Substitutions in a minibinder for bacterial dihydrofolate reductase

The target is bacterial dihydrofolate reductase: MRISAIAAIDQRGVLGKNNTIPWHLPADLKYFKKITLNHAVVMGSKTYASIGKPLPHRTNIILSKNPKYSAEGCLVFSSPKESIDYAKNHGIEEFFVIGGAQIFKAFWPSITKIYLTKIDTIVEGGDTWFPSLGSEWTLTNSDCFTADEKNPYDYCFCEYIKHNG

The starting binder is an 84-residue minibinder: DPDRAFFESMLRLLRYMRREAPDYARQFDRVIARIEALQRAGQGLPPQALRAMRRFLERLARIDPEMEDYLEMFVVMFIQGSRD

Here is the predicted structure of the unmutated complex.
């Protein structure tokens, strides 16, 4: 089973500001759907509580330390280990860590592939960051686009794989 | 103002959806006007307003299945950018 992260960042690694994505880039939201569709996705319970519905056509997994937490249409686990063990035992081929920031940190030791959208902007006042990529990560694909009427930034869809040293 | 960027992100997405779905422009205009009024009042956007926007997009998706993509865009925007 592959454990992947998917995220978008500015030039300085900013992931978010005030609990939302601090840019408007519809192409990235469509890319997110394309990459994750029919796979497993994992997210935090605080974010899910605010939005209240699972992503269609994906196995939705929520992390919560509250043993009474439940969500219709979702699987709930108390730890990254429990969610990963479940996914392995149920034939899940790719397991996507989709955020927020604390969820990326919690799964970081287990992530071996990153789908990273790099957006050509600098966010003023960003308050959340994607983890720094060290030398163990190798860029394996980069697909770049210029701004257009609907997407007001230049951006690249990048893929990184963790190499074994 | 910590809520300013939040309102701006919501309004940019709603305005995008309005341009892409002109048949629903009146419905989008009402929601946009409500969010703009909350922003001018200087109040934070409470979790109830997020759920109201979600219910609005869900109702549109029931009328027109093509609107489901916009519901998904809304959901993803608040999952990926969160501190959670």
């Amino acid at each position: 089973m592959r454990i992947s992260a998917i995220a978008a960042i500015d030039q300085r690694g900013v992931l978010g500001k005030n609990n939302t994505i601090p840019w408007h880039l519809p192409a990235d939201l469509k890319y997110f759907k394309k990459i994750t569709l029919n796979h497993a996705v994992v997210m935090g319970s605080k974010t899910y509580a605010s939005i209240g519905k699972p992503l269609p056509h994906r196995t939705n997994i929520i992390l919560s330390k509250n043993p009474k937490y439940s969500a219709e249409g979702c699987l709930v686990f108390s730890s990254p280990k429990e969610s990963i063990d479940y996914a392995k035992n149920h034939g899940i081929e790719e397991f996507f860590v989709i955020g927020g920031a604390q969820i990326f940190k919690a799964f970081w030791p287990s992530i071996t592939k990153i789908y990273l959208t790099k957006i050509d902007t600098i966010v003023e006042g960003g308050d959340t960051w994607f983890p720094s990529l060290g030398s163990e990560w190798t860029l394996t694909n980069s697909d770049c686009f210029t701004a257009d009427e609907k997407n007001p930034y230049d951006y690249c869809f990048c893929e990184y794989i963790k190499h074994n040293g | 103002d910590p809520d300013r960027a939040f309102f701006e992100s919501m309004l940019r997405l709603l305005r995008y959806m309005r341009r892409e779905a002109p048949d629903y422009a009146r419905q989008f205009d009402r929601v946009i006007a409500r969010i703009e009024a909350l922003q001018r009042a200087g109040q934070g956007l409470p979790p109830q307003a997020l759920r109201a926007m979600r219910r609005f997009l869900e109702r549109l998706a029931r009328i027109d299945p093509e609107m489901e993509d916009y519901l998904e865009m809304f959901v993803v925007m608040f999952i990926q950018g969160s501190r959670d």

The site is a cleft lined by the target's Ile21, Leu29, Phe32, Ile51, Leu55 and Ile98, bordered by a loop running through Asn18, Asn19 and Thr20 and by the basic Lys33, Lys53 and Arg58. The binder's fourth helix and C-terminal tail occupy the cleft, with its first and third helices along the edges. Every structure and binding effect here is a computed prediction, and none is a measurement. Each mutant is made from the current lead, initially the starting binder, and compared with it.

Q: How does alanine in place of Ser9, in the binder's first helix, rate as a modification?

A: Neutral, most likely. Ser9 only grazes the target's Thr20 and Ile21, and alanine still grazes Thr20, so the hydroxyl seems to contribute little here. The starting binder remains the current lead.

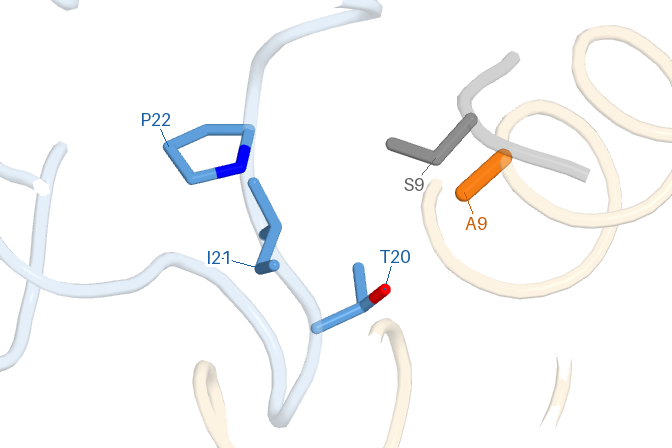
Alanine in place of Ser9 near the target's Thr20, Ile21 and Pro22, with the old side chain gray, the new one orange and target residues blue. Dashes in these pictures mark polar contacts in a single prediction; the text counts only contacts that most of the models share.

Q: Do aspartate in place of Glu72 and glutamine in place of Met77, both in the fourth helix, hurt binding?

A: No, they are predicted to help. Asp72 keeps glutamate's salt bridge to the target's Arg58 and its packing against Lys33 and Leu55. Met77 holds the target's Ile21 only backbone to backbone, whereas Gln77 adds hydrogen bonds to Thr20 and the Ile21 backbone. An amide plausibly suits this polar loop edge, though neither substitution is tested alone. This mutant becomes the current lead.

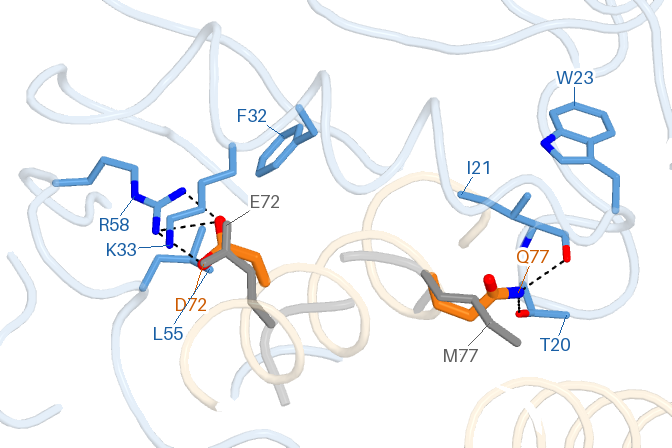
Aspartate in place of Glu72 and glutamine in place of Met77, with the target's Thr20, Ile21, Lys33, Leu55 and Arg58.

Q: Should I prioritize tryptophan in place of Met73 with leucine in place of Phe78 when choosing binders to make?

A: No, predicted binding falls sharply. Trp73 lies against the target's Leu29 and Lys30, as methionine does, while Leu78 trades phenylalanine's contact with the target's Thr20 for one with Ile51. The binder's Asp72 and Phe74 lose their packing on the target's Leu55 and Ile51, respectively. The changed bulk may unseat the fourth helix, but either substitution could be responsible. Both are dropped.

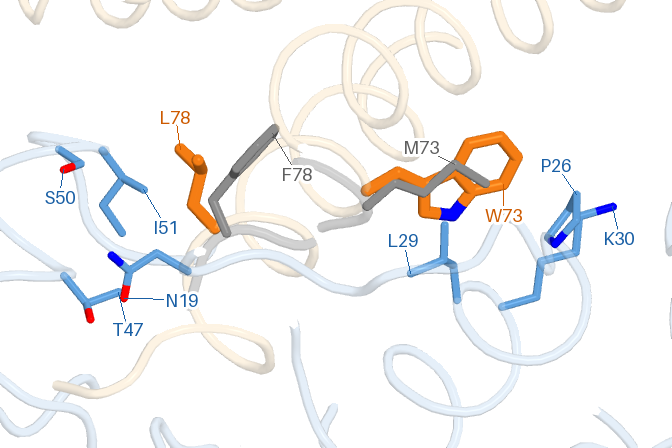
Tryptophan in place of Met73 and leucine in place of Phe78, with the target's Leu29, Lys30 and Ile51.

Q: Do methionine in place of Arg51 and serine in place of Asp69 undermine what the current lead does well?

A: No, the mutant keeps pace in the predictions. The binder's residue 51, in the third helix, only brushes the target's Ser50 in either form. Ser69 gives up aspartate's salt bridge to the target's Lys33 but still rests against it, suggesting that this charge pair is dispensable. The current lead stands.

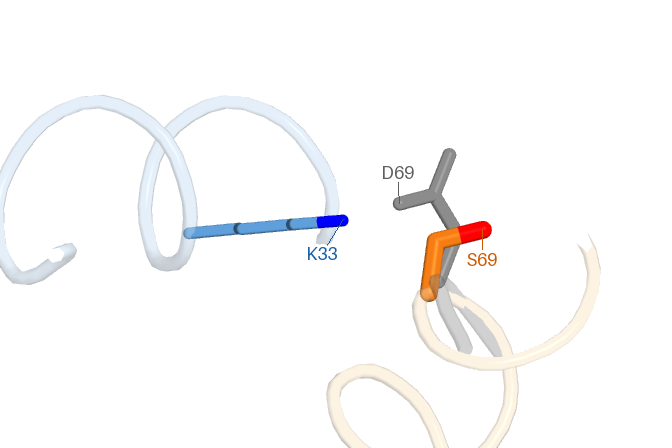
Serine in place of Asp69 beside the target's Lys33.

Q: Will tryptophan in place of Phe6 and leucine in place of Pro47 let the binder engage the target more strongly?

A: No, about as strongly, by prediction. Phe6 packs against the target's Asn19, and Trp6 extends that to Thr20 while hydrogen bonding to the Asn18 and Asn19 backbone. Leu47 settles against the target's Ser50, which proline hardly reaches. The binder's Asp72 loses contact with the target's Leu55, which may offset these additions at the rim. Neither substitution is kept.

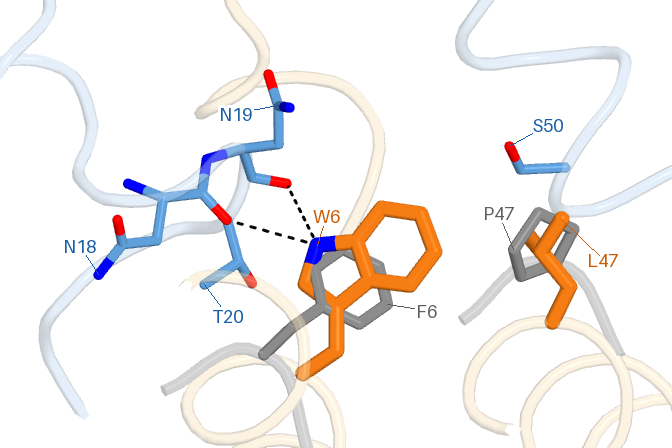
Tryptophan in place of Phe6 and leucine in place of Pro47, with the target's Asn18, Asn19, Thr20 and Ser50.

Q: How would you rate glutamate in place of Val76 together with proline in place of Ser82?

A: Very harmful, most likely. The mutant has no reliable modelled pose, so its contacts are unknown. In the current lead, Val76 sits against the target's Leu29 and Phe32, an oily spot for a carboxylate. Ser82 makes a backbone hydrogen bond with the target's Ala101, and proline lacks an amide hydrogen and restricts the chain. Either change could explain the fall, and both are discarded.

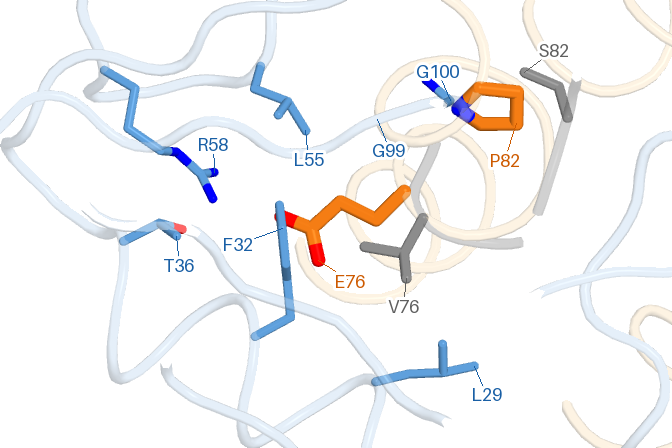
Glutamate in place of Val76 and proline in place of Ser82, laid onto the earlier design's pose, with the target's Leu29, Phe32, Gly99 and Gly100.

Q: Is binding hurt by threonine in place of Asp72 and arginine in place of Gln80?

A: Yes, predicted binding suffers. Thr72 cannot form aspartate's salt bridge with the target's Arg58 and stops packing on Lys33. Deep in the cleft, Arg80 pairs with the target's Asp28 and lies against Ile21 and Phe32, but loses glutamine's hydrogen bond to the Ile6 backbone and its contact with Phe104. Losing the acid or burying a large cation could each be costly. The current lead is unchanged.

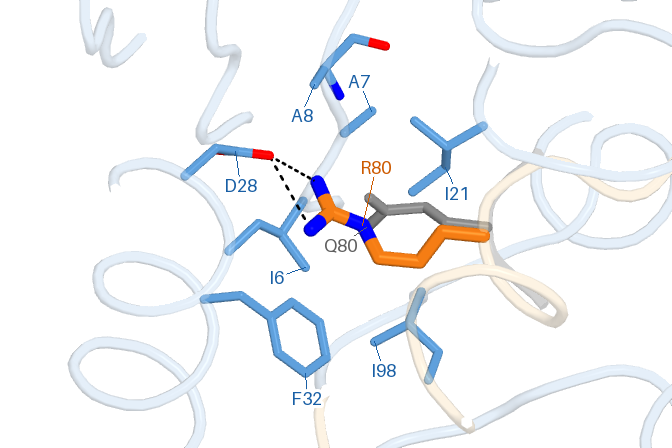
Arginine in place of Gln80 among the target's Ile6, Ile21, Asp28 and Phe32.

Q: Should asparagine in place of Gln77 with tyrosine in place of Asp84 be a priority?

A: No, deprioritize it, since predicted binding falls. Asn77, one methylene shorter, loses glutamine's hydrogen bonds to the target's Thr20 and Ile21. At the binder's C-terminus, Asp84 hydrogen bonds to the backbone of the target's Ser45 to Thr47 and Ala101 to Ile103. Tyr84 still touches Lys46 and bonds through its backbone to Thr47 and Gly100, but most of that network goes. Either loss may matter, and neither substitution is retained.

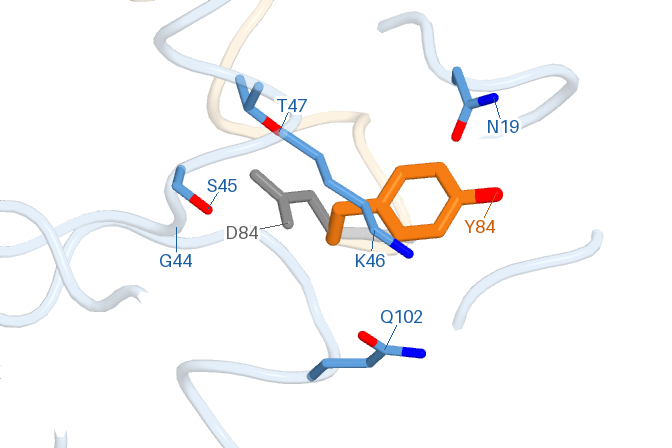
Tyrosine in place of Asp84 beside the target's Gly44, Ser45, Lys46, Thr47 and Gln102.

Q: Do valine in place of Pro2 and serine in place of Gly81 undermine the current lead?

A: Yes, they are predicted to weaken it. Val2 touches the target's Asn18 just as proline does. Gly81 skims the target's loop, while Ser81 presses on Thr20 and Ile21 and hydrogen bonds to their backbone. However, the binder's Ser82 loses contact with the target's Asn19, and its Arg83 loses a backbone bond to the target's Gln102. A side chain at 81 may displace the tail, although valine's part is unresolved. Both are set aside.

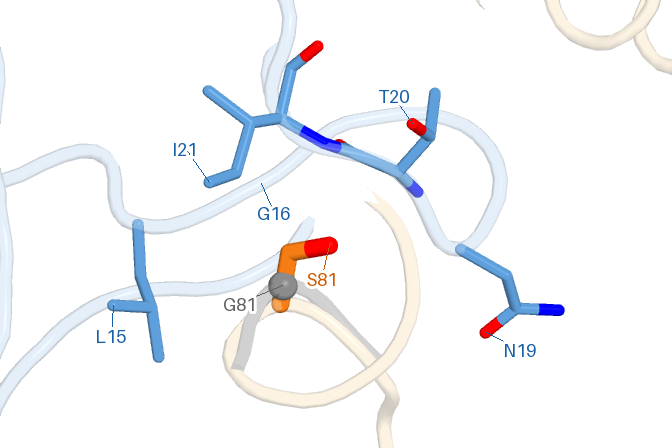
Serine in place of Gly81 against the target's Leu15, Gly16, Asn19, Thr20 and Ile21.

Q: Will aspartate in place of Ala5 and methionine in place of Phe6 make the binder engage more strongly?

A: Yes, more strongly, according to the prediction. Ala5 scarcely reaches the target's Asn18, whereas Asp5 hydrogen bonds to it. Flexible Met6 covers the target's Thr20 as well as Asn19. The binder's Ser9 and Tyr16 also gain hydrogen bonds, to the target's Thr20 and Lys30 respectively. The pair seems to seat the first helix better, and this mutant becomes the current lead.

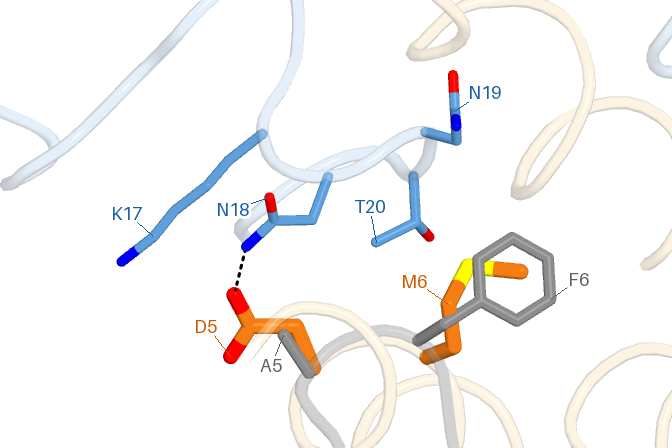
Aspartate in place of Ala5 and methionine in place of Phe6, with the target's Lys17, Asn18, Asn19 and Thr20.

Q: How does leucine in place of Phe74 rate?

A: Probably neutral. Phe74 packs on the target's Ile51, which the smaller leucine only grazes, and the binder's Val75 also loses touch with that residue. The ring's contact appears to be incidental. The current lead keeps phenylalanine.

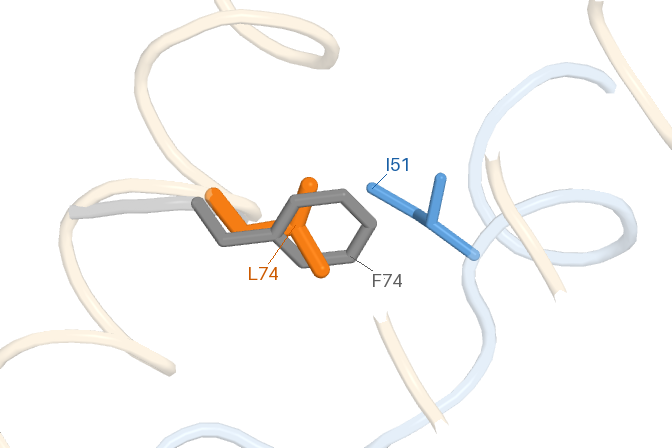
Leucine in place of Phe74 near the target's Ile51.

Q: Does lysine in place of Arg83, in the tail, hurt binding?

A: No, predicted binding is essentially unchanged. Lysine reproduces arginine's salt bridge to the target's Asp127, its packing on Thr128 and its backbone bonds to Asn19 and Gln102. Nothing here seems to require a guanidinium group. Arginine stays.

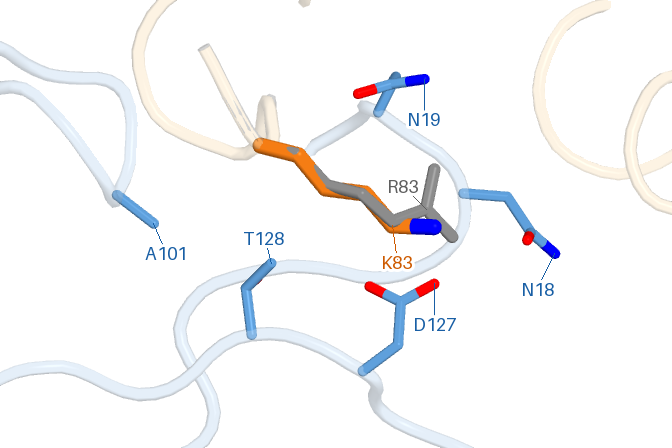
Lysine in place of Arg83, with the target's Asn19, Asp127 and Thr128.

Q: Should I prioritize aspartate in place of Glu58, in the third helix?

A: There is no particular reason to, as predicted binding holds level. Glu58 rests against the target's Lys53, and Asp58 forms a salt bridge with it. Either acid complements the lysine, and a charge pair at the rim probably adds little. The substitution is not adopted.

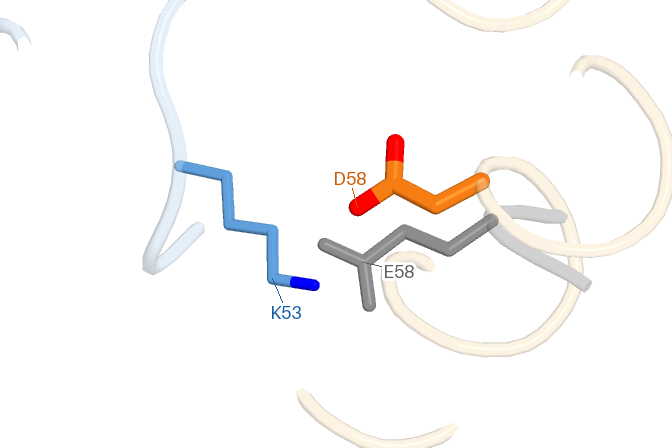
Aspartate in place of Glu58 beside the target's Lys53.

Q: Does leucine in place of Val75 undermine what the current lead does well?

A: No, it is predicted to build on it. Both side chains pack against the target's Ile51 and Leu55, but leucine is larger and favors a helix more, so it may fill this hydrophobic patch better. The binder's Met73, Gln77 and Ile79 gain packing on the target's Pro26, Ile21 and Leu55, respectively, although some contacts with Asn19, Thr20 and Ile51 lapse. This single substitution earns the credit, and the mutant becomes the current lead.

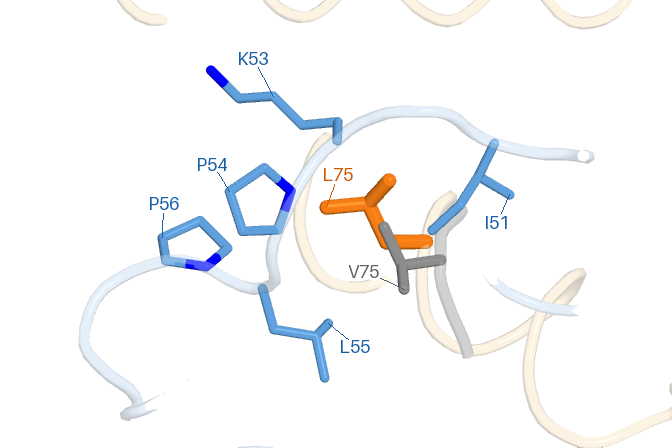
Leucine in place of Val75 against the target's Ile51, Pro54 and Leu55.

Q: Will methionine in place of Gln80 let the binder engage the target more strongly?

A: No, about as strongly, in the model. Gln80 hydrogen bonds to the backbone of the target's Ile6 and Ile98 and packs on Ile21 and Phe32. Met80 forfeits those bonds and packs on Ile21 and Ile98. Hydrophobic contact may compensate for the polar bonds in this pocket. Glutamine is retained.

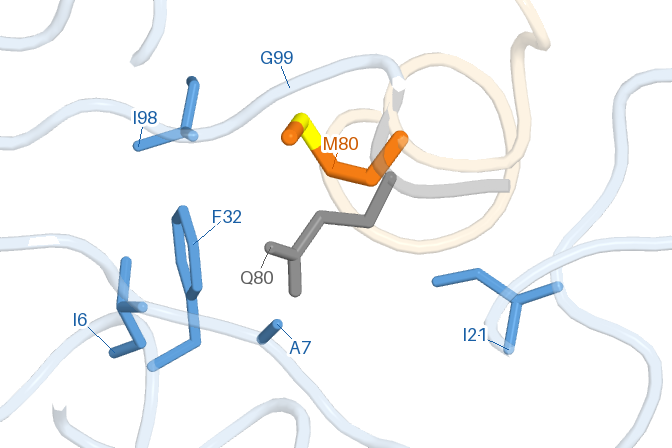
Methionine in place of Gln80 among the target's Ile6, Ile21, Phe32 and Ile98.

Q: How would you rate alanine in place of Val76?

A: Neutral, most likely. Alanine loses valine's contact with the target's Leu29 but keeps Phe32, and the binder's Gln80 shifts a hydrogen bond from the target's Ile6 to Ala8. Size therefore seems unimportant at 76, which hints that any harm from the earlier glutamate lies in its charge or length. Valine stays.

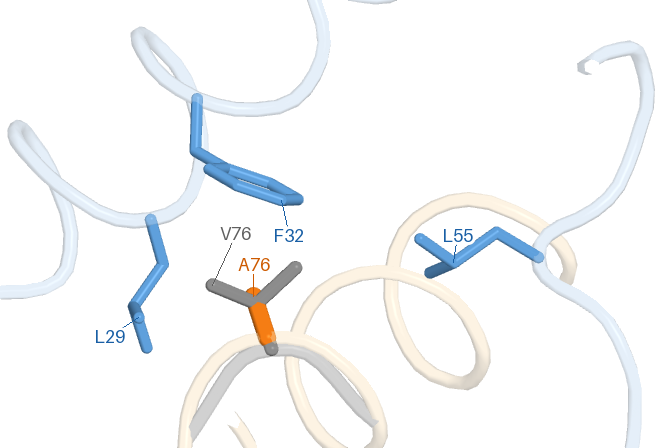
Alanine in place of Val76, with the target's Leu29, Phe32 and Leu55.

Q: Do alanine in place of Met6 and methionine in place of Gln80 hurt binding?

A: No, computed binding is about the same. Ala6 has no lasting contact where methionine lies on the target's Thr20, and Met80 again packs on the target's Ile21 and Ile98. Since Met80 alone is predicted to be neutral, the side chain at 6 appears expendable. That hints, without proof, that Asp5 matters more in the earlier pair. The current lead stands.

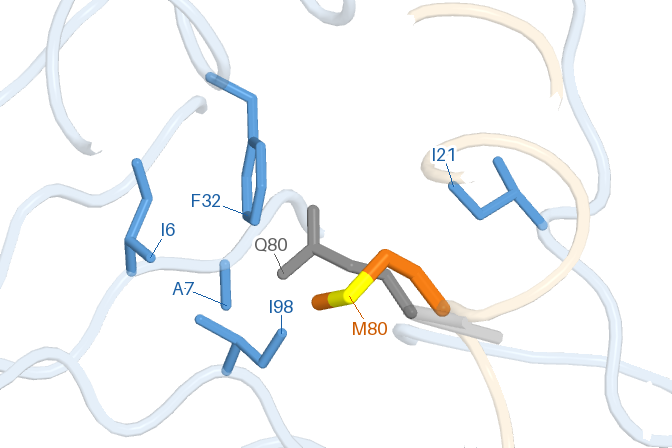
Methionine in place of Gln80, with the target's Ile6, Ile21, Phe32 and Ile98.

Q: Should I prioritize methionine in place of Gln80 with proline in place of Arg83?

A: Not particularly, because predicted binding is unchanged. Met80 packs on the target's Ile21, Phe32 and Ile98. Pro83 rests on the target's Asn19, giving up arginine's backbone bond to it and the salt bridge to Asp127. The positive charge at 83 thus looks optional. Neither substitution is carried forward.

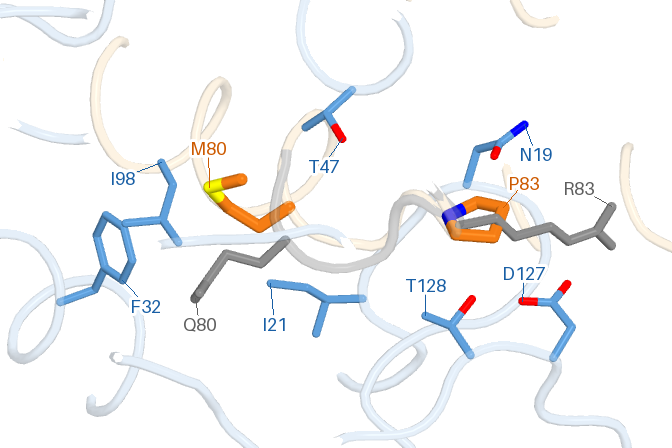
Methionine in place of Gln80 and proline in place of Arg83, with the target's Asn19, Ile21, Phe32, Ile98 and Asp127.

The best design overall is the current lead, carrying Asp5, Met6, Asp72, Leu75 and Gln77. It is predicted to bind far better than the starting binder, with a confidently modelled interface, and its sequence is: DPDRDMFESMLRLLRYMRREAPDYARQFDRVIARIEALQRAGQGLPPQALRAMRRFLERLARIDPEMEDYLDMFLVQFIQGSRD

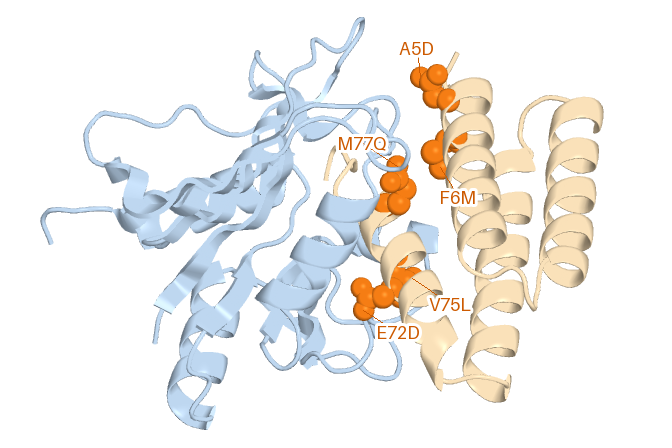
The whole final complex, with the target pale blue, the binder pale orange and the side chains that differ from the start as orange spheres.

The predictions favor a binder whose fourth helix and tail carry the interface. The clearest preference is for leucine over valine at binder position 75, against the target's Ile51 and Leu55, with Ile79 packed nearby. Paired substitutions suggest an acid at 72 for the target's Arg58, glutamine at 77 to reach the Ile21 backbone, and aspartate at 5 beside Lys17 and Asn18. Position 76 accepts a small nonpolar side chain and 80 accepts glutamine or methionine, while binder positions 6, 9, 58, 69, 74 and 83 tolerate the changes tried.

The predictions also favor keeping the binder's Met73, Phe78, Gly81, Ser82 and Asp84. The changes to avoid, each seen only as part of a pair, are tryptophan at 73 with leucine at 78, charge at 76 or 80, loss of the acid at 72, a shorter amide at 77, a side chain at 81, proline at 82 and a bulky ring at 84.